# Fitting an antibody to a surface of greasy and charged loops

A protein surface that mixes exposed hydrocarbon with charge poses two problems at once. Leucines, isoleucines and prolines need a close-fitting cover that displaces water, while the lysines, arginines and acids beside them must either stay wet or find polar partners. The target here, an immunity protein 45 domain-containing protein from Hyphomicrobiales, offered such a surface, built mostly from loops.

Target sequence: MSLIRLADWPDSMIYTGMRLRFPAILPYEDWVEFMLVVIPDQENALLVATGYKAGRIPQVLPPDAGPTGAVSCKWLMENWTKWVFPSTPPEQVWVVPAADPPSAAQ

Starting antibody Fv: VH: QVQLVQSGAEVAKPGTSVKLSCKASGYTFTDYYIQWVKQRPGQGLEWIGTISPKTGMAGYAQKFQGKATLTADKSSKTVYMHLSSLASEDSAVYYCARAELRDKDGFGYWGQGTSVTVSS VL: DIVMTQSHLSMSTSLGDPVSITCKASQDIYDDLAWYQQKPGQSPRRLIYSATKRSIGVPDRFTGSGAGTDFTFTISSVQAEDLAVYYCQQLLTLPFTFGGGTKLEIK

Backbone model:
């Protein structure tokens, strides 16, 4: 299954449950995934999905990033180094789709 | 013993650049990230950036994007910080520090600091 | 960027008394916090990591507590050699920002 880069993602938005996979440095491993989640007060956030920091929320995103439950790909590309992770250019970010529902999708 | 030895004091004119060094010893150089921290006279600590000596990948605080560039030389076990377009606000002591492994947070070992003075 | 706030620029105490220095994060940083001591003319020294764990060789009088957004560094019985500036630092995500520092003065 081939992943698509954030820069080439065909939808304008990333939705909750989708993950952003990118090469990283401290405090993460050589690769990390951040998952888009919604936290209290209807805020979008990025939760670490992999590695030692898994389950922590390093980033709470501003309303400019998108409506609750969705974040603009354009906003992510333009704001990646300030808001998400400064060492990784957004061109090196891959989108991991949400997993299929285990039984209901059949 | 883990040791970080920094280069000597620098005096520079505005608009020029300097390159500071941090030589590591007493551990496997490629296993640990090196951090850089700025401290102006009488001021607090300010995080500049970090570099992996293993991969050369670096990350910077937004304030230092374009101002500071970090590189590493595996053969000499040395990390360098290049400061460009020097101005009076760049006059400071600059520290290098080693980040601990992922199970340990923070900067466990620090260099002695390098003083940079930008004079007109 | 995660802003780390130390509300007191300085604190005065007497030898043998306890002192507590506070640090507040602009968002939940869990226990990803370190405390540093910088004595006059010296490089910083890490005293506490993971909010509560002492670095090797750090005396028992130094403790860290807290999680989330509110953190406290305590010296249970201040000694003369504890005259220094104390900094907190978050290590949840880049940039690894420091607090502004709290200078401990001894009356």
């Amino acid at each position: 299954m081939s992943l698509i880069r954030l820069a080439d993602w065909p939808d304008s938005m990333i939705y909750t449950g989708m993950r952003l996979r990118f090469p990283a440095i401290l405090p993460y491993e050589d690769w990390v995934e951040f998952m888009l989640v919604v936290i209290p007060d209807q805020e979008n956030a990025l939760l670490v999905a992999t590695g030692y920091k898994a389950g922590r929320i390093p980033q709470v995103l501003p309303p400019d990033a998108g409506p609750t439950g969705a974040v603009s790909c354009k906003w992510l590309m333009e704001n990646w180094t300030k808001w998400v992770f400064p060492s990784t250019p957004p061109e090196q970010v891959w989108v991991v789709p949400a997993a299929d529902p285990p039984s209901a999708a059949q | 013993q883990v040791q970080l030895v920094q280069s000597g004091a620098e005096v520079a004119k505005p608009g020029t650049s300097v390159k500071l060094s941090c030589k590591a010893s007493g551990y496997t150089f490629t296993d640990y990230y090196i951090q850089w921290v700025k401290q102006r006279p009488g001021q607090g600590l300010e995080w500049i950036g970090t570099i992996s000596p293993k991969t050369g990948m670096a990350g910077y605080a937004q304030k230092f994007q374009g101002k500071a560039t970090l590189t590493a030389d595996k053969s000499s076990k040395t990390v360098y910080m290049h400061l460009s377009s020097l101005a009076s606000e760049d006059s400071a002591v600059y520290y290098c520090a080693r980040a601990e492994l992922r199970d340990k947070d923070g900067f466990g070992y620090w260099g002695q600091g390098t003083s940079v003075t930008v004079s007109s | 960027d995660i802003v780390m706030t130390q509300s007191h620029l300085s604190m005065s105490t007497s030898l043998g008394d306890p002192v507590s220095i506070t640090c507040k994060a602009s968002q939940d940083i869990y226990d990803d916090l370190a405390w540093y001591q910088q004595k006059p003319g010296q490089s910083p020294r890490r005293l506490i990591y993971s909010a509560t764990k002492r670095s090797i060789g750090v005396p028992d009088r130094f403790t860290g507590s807290g999680a989330g957004t509110d953190f406290t560094f305590t010296i249970s019985s201040v000694q003369a050699e504890d005259l220094a500036v104390y900094y907190c630092q978050q290590l949840l995500t880049l940039p690894f920002t420091f607090g502004g520092g709290t200078k401990l003065e001894i009356k």

Everything said here about structures and binding was computed, and none of it was measured. Antibody residues carry H: or L: for the heavy or light chain, target residues have no prefix, and numbering is sequential along each chain. Each mutant was built on the current lead, initially the starting Fv, and compared with it.

## The hydrophobic loop and the basic patch

The first mutant combined H:Y33->F with L:D32->S, and predicted affinity decreased sharply. H:Y33, in CDR-H1, had rested against I25 and L26, while L:D32, in CDR-L1, had formed salt bridges with K53 and R56. The mutant could not be placed reliably on the target. Serine cannot balance two positive charges, which may explain the loss, although the missing tyrosine hydroxyl could also have mattered.

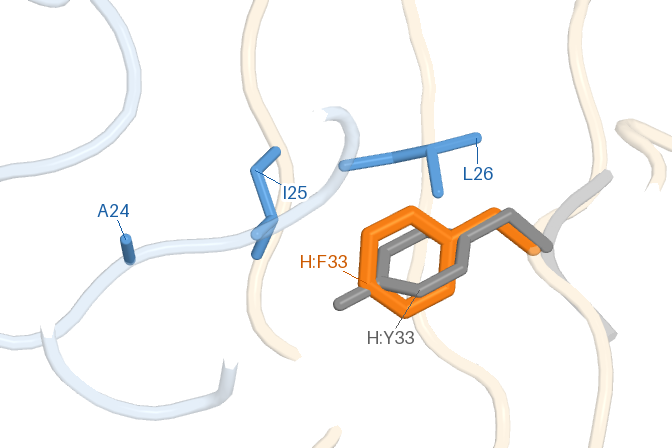
H:Y33->F overlaid on the earlier pose near A24, I25 and L26, with the old side chain gray, the new one orange and target residues blue. Throughout, dashed lines are the polar contacts of just the one model drawn; the discussion ignores those that don't recur across predictions.

H:G59->R with L:L94->F was predicted to be very harmful. L:L94, in CDR-L3, had nestled among I25, P27, F85 and P86, and H:G59, in CDR-H2, had only grazed I25 and S87. No dependable binding geometry emerged. Both replacements were larger, so crowding was a plausible cause.

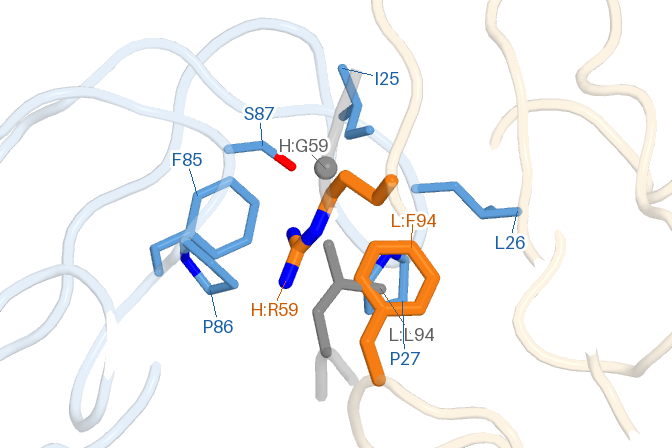
L:L94->F and H:G59->R beside I25, P27, F85, P86 and S87.

For L:D32->G, L:L91->H and L:L92->I together, the predicted effect was strongly negative. Besides the L:D32 salt bridges, these positions had supplied a backbone hydrogen bond from L:L91 to K53 and packing of L:L92 against R56 and P58. Again the model settled on no clear arrangement. Removal of the aspartate, shared with the first mutant, was a natural suspect.

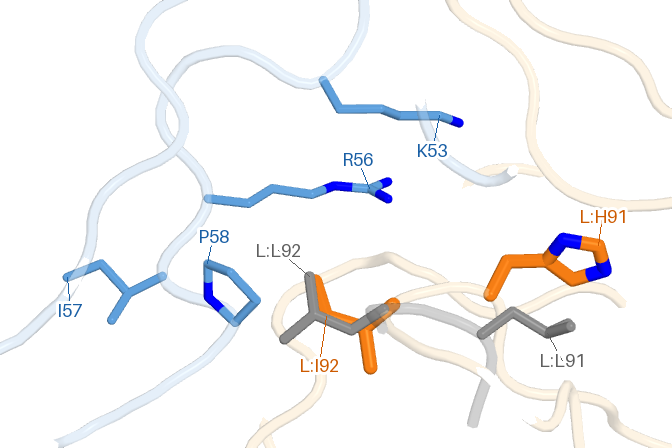
L:L92->I and L:L91->H near K53, R56, I57 and P58.

## CDR-H3 and the rim of the site

H:R102->G with H:D103->N was predicted to be harmless but brought no gain, so the lead stayed. Both original residues had merely brushed Y52. The glycine still did, and the asparagine lay against L26. Neither charged side chain appeared essential, and removing both left the loop's net charge unchanged.

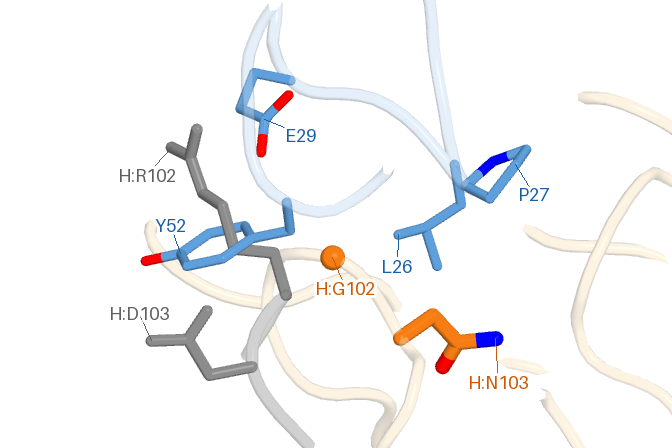
H:D103->N and H:R102->G near L26, P27, E29 and Y52, with the old binder overlaid on the new pose.

Predicted affinity increased with H:R102->N and H:K104->E, and this mutant became the current lead. The contacts did not explain why: H:N102 skimmed Y52 as the arginine had, position H:104 had no lasting partner in either form, and the bond from L:L91 to K53 disappeared. The loop had become considerably more negative, which might suit the target's basic patch at a distance.

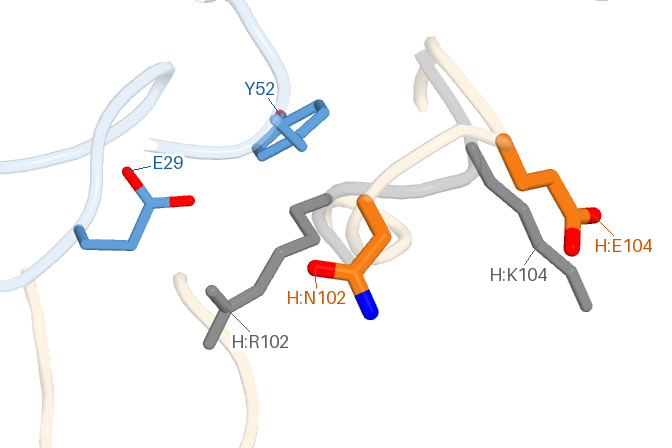
H:R102->N and H:K104->E with E29 and Y52.

H:G59->S plus L:L91->F left predicted affinity about the same and was not kept. The serine turned a faint contact into a hydrogen bond with S87, while the phenylalanine, much like the leucine, stayed at the fringe of P27 and K53. L:D32 packed closer to K53 and R56, but L:T93 lost P58 and L:L94 lost P86, so gains and losses may have cancelled.

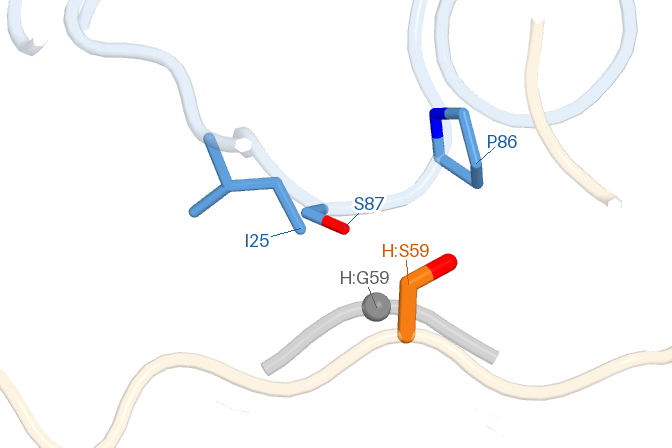
H:G59->S beside I25, P86 and S87.

## The flanks around P58 and I25

The predicted effect of L:Y30->M with L:T93->A was negative. Methionine still leaned on R56 but could not reproduce the tyrosine's hydrogen bond to the I57 backbone. Alanine likewise kept the contact with P58 and gave up the threonine's bond to Q59. With two hydroxyls gone, packing alone seemed insufficient.

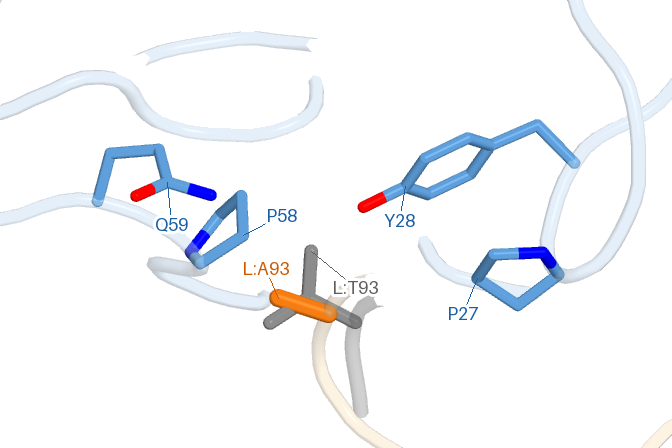
L:T93->A near P27, Y28, P58 and Q59.

H:M57->S with L:D31->P was also predicted to be harmful. The methionine had covered A24 and I25, whereas serine hardly reached I25, and proline forfeited the aspartate's salt bridge to R56. The H:K54 salt bridge to D30 and both L:Y30 contacts vanished too. New CDR-H3 packing on L26 and Y52, and a restored bond to K53, apparently could not compensate.

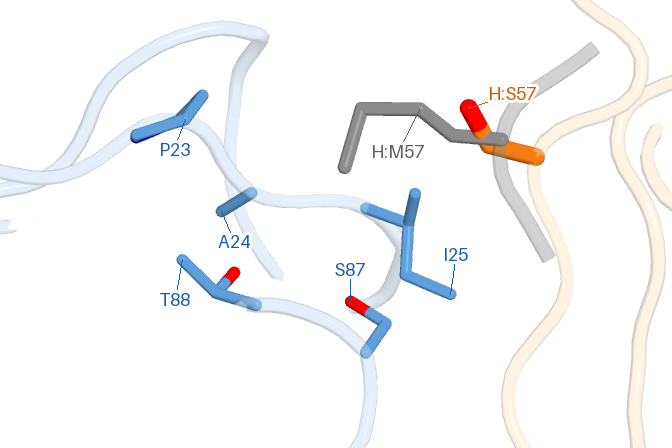
H:M57->S near P23, A24, I25, S87 and T88.

Combining H:M57->Y, H:D103->T and L:F96->L decreased predicted affinity. The tyrosine left A24 and I25 for P23 and a hydrogen bond to Q92. The threonine engaged L26 and P27, while L:L96 kept L26 but lost the phenylalanine's contact with P27. The light chain gained bonds to Y28 and lost one to Q59. As with serine at H:57, uncovering A24 and I25 may have cost more than the new contacts repaid.

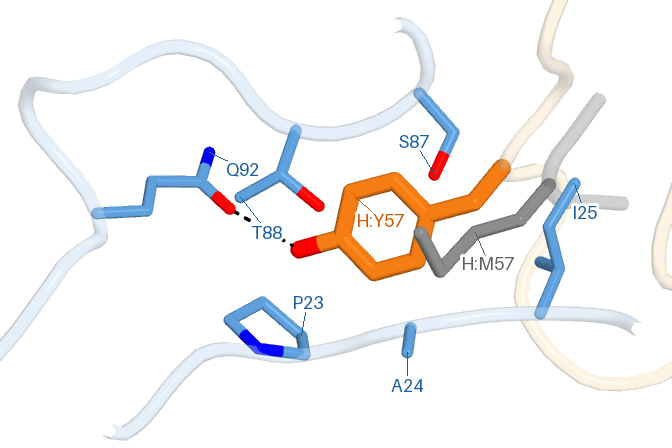
H:M57->Y among P23, A24, I25, S87, T88 and Q92.

## Around L26 and P27

H:G59->S, H:F107->E and L:F96->L were together predicted to be helpful, and all three entered the lead. This time the leucine touched both L26 and P27, as the phenylalanine had. The serine, like glycine, made only light contacts, and position H:107 made no steady ones before or after. Elsewhere, H:Y33 gained a hydrogen bond to the Y28 backbone and H:T50 closed onto I25 and L26, though L:T93 released P58 and L:L94 released I25. The smaller leucine may have let the heavy chain settle closer, and CDR-H3 had also gained another acid.

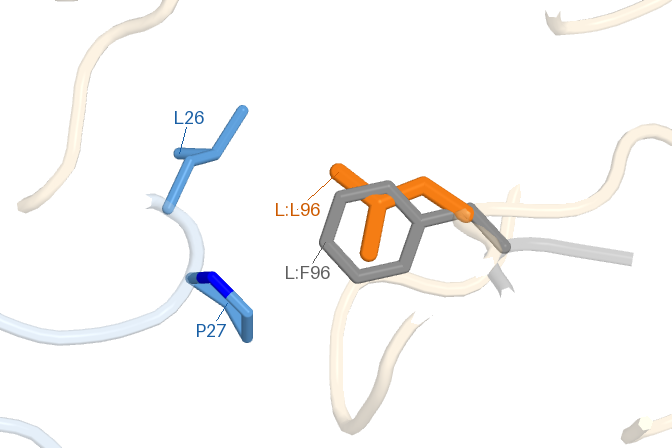
L:F96->L against L26 and P27.

Predicted affinity fell steeply with H:Y33->L and H:I51->M. Leucine preserved the packing on I25 and L26 but lost the tyrosine's hydrogen bonds to D30 and the Y28 backbone. Position H:51 remained marginal to I25. The missing bonds were the likelier cause, although the methionine could have disturbed CDR-H2.

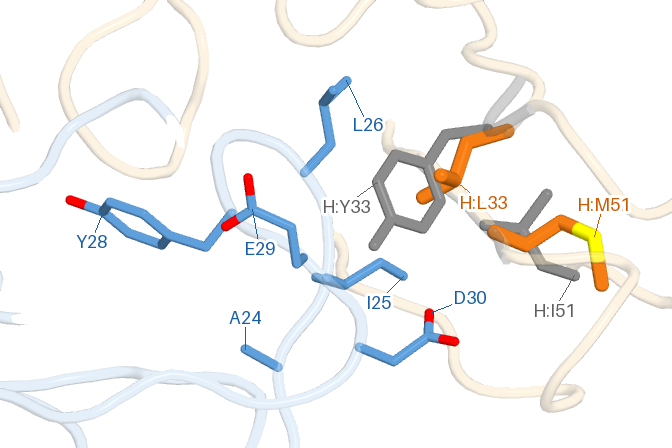
H:Y33->L and H:I51->M near I25, L26, Y28 and D30.

H:G108->D with L:L91->F had a positive predicted effect and became the current lead. The backbone bond from L:91 to K53, present again in the preceding lead, survived, and neither glycine nor aspartate at H:108 held a target contact. H:L101 took over from H:A99 against L26. These small shifts explained little. Since L:L91->F had earlier appeared in a neutral mutant, the added acid was a tempting but unproven explanation.

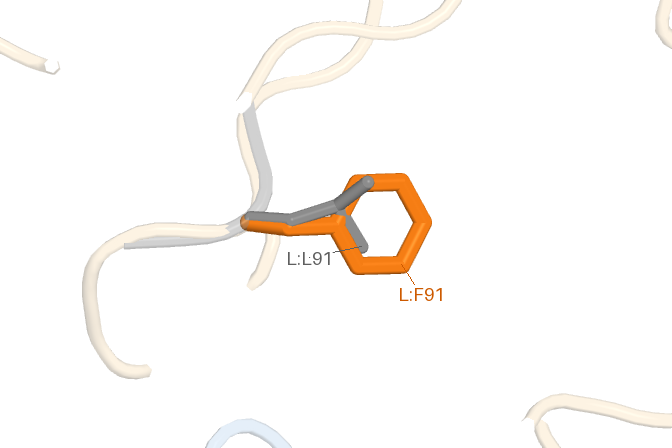
L:L91->F, with no target residue close enough to be drawn.

## The aromatic contacts and their neighbors

The trio H:Y33->N, H:N102->I and L:Y30->L was predicted to be severely harmful. H:N33 touched L26 and bonded to its backbone but gave up I25 and the bond to Y28. L:L30 kept R56 and lost the bond to I57, while H:I102 lay on Y52 as the asparagine had. H:M57 also slipped off T88. The tyrosines' combination of a broad ring and a far-reaching hydroxyl seemed hard to replace.

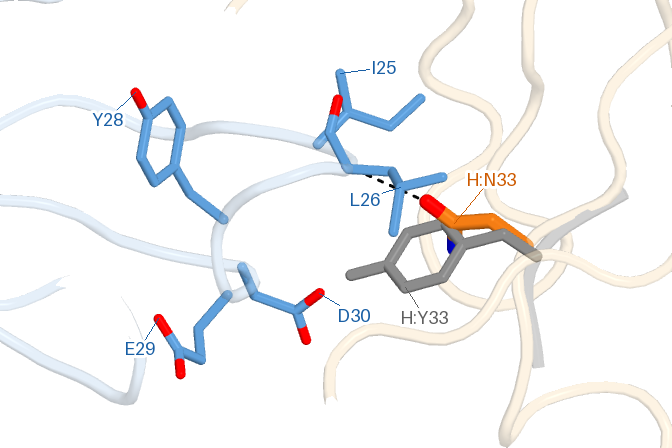
H:Y33->N near I25, L26, Y28, E29 and D30.

A large decrease in predicted affinity followed H:E100->D, L:Y30->G and L:L94->Y. Glycine lost the I57 bond and most of the contact with R56. L:Y94 retained only P86 from the leucine's cluster of P27, F85 and P86, suggesting, as with phenylalanine earlier, that a ring fitted poorly. L:T93 gained contacts with Y28 and P58 as L:L92 lost P58, and position H:100 stayed peripheral to L26.

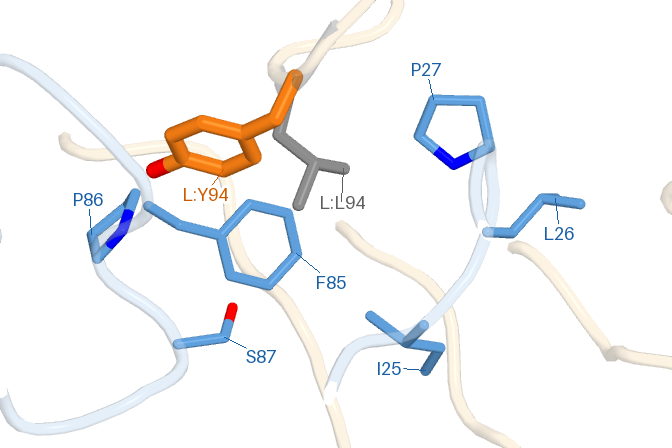
L:L94->Y among I25, L26, P27, F85, P86 and S87.

H:D31->K with the reversion L:L96->F had a negative predicted effect. Neither residue at H:31 held the target, and phenylalanine covered L26 and P27 just as leucine had. However, H:Y33 lost its bond to Y28, H:T50 lost L26 and H:L101 lost P27. That partly undid the gains seen when the leucine entered the lead, consistent with the ring holding the heavy chain away, though the added positive charge may have contributed.

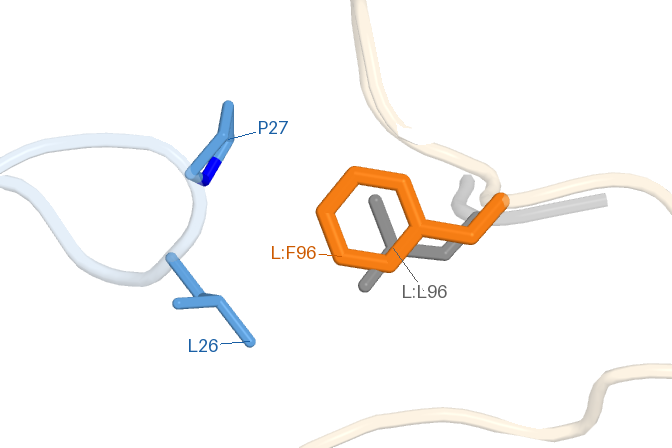
L:L96->F beside L26 and P27.

## What this target asks of a binder

The best design carried H:G59->S, H:R102->N, H:K104->E, H:F107->E, H:G108->D, L:L91->F and L:F96->L. Its interface was modelled with confidence, and its predicted affinity was far above that of the start.

Final Fv: VH: QVQLVQSGAEVAKPGTSVKLSCKASGYTFTDYYIQWVKQRPGQGLEWIGTISPKTGMASYAQKFQGKATLTADKSSKTVYMHLSSLASEDSAVYYCARAELNDEDGEDYWGQGTSVTVSS VL: DIVMTQSHLSMSTSLGDPVSITCKASQDIYDDLAWYQQKPGQSPRRLIYSATKRSIGVPDRFTGSGAGTDFTFTISSVQAEDLAVYYCQQFLTLPLTFGGGTKLEIK

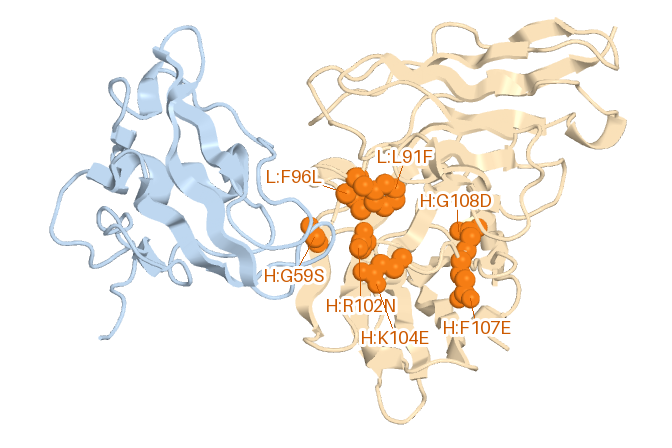
The final complex, with the target pale blue, the binder pale orange and side chains that differ from the start shown as orange spheres.

Every mutant changed several residues, so preferences at single positions remain inferences. Over the hydrophobic stretch from A24 to P27, the predictions favored flexible, moderately sized side chains: methionine at H:57 and leucine at L:94 and L:96, supported by H:T50 and H:L101. They favored tyrosine at H:33 and L:30, where one residue could both pack and hydrogen-bond to the target's backbone.

For the charged residues, the predictions favored aspartates at L:31 and L:32 facing R56 and K53, with H:K54 opposite D30 and a small serine at H:59 beside S87. They also leaned toward a more acidic CDR-H3, a feature of every improved mutant, even though the added acids made no steady contact. The changes to avoid, on these predictions, were replacing either tyrosine, removing the CDR-L1 acids, shrinking H:M57, and putting an aromatic ring at H:57 or L:94.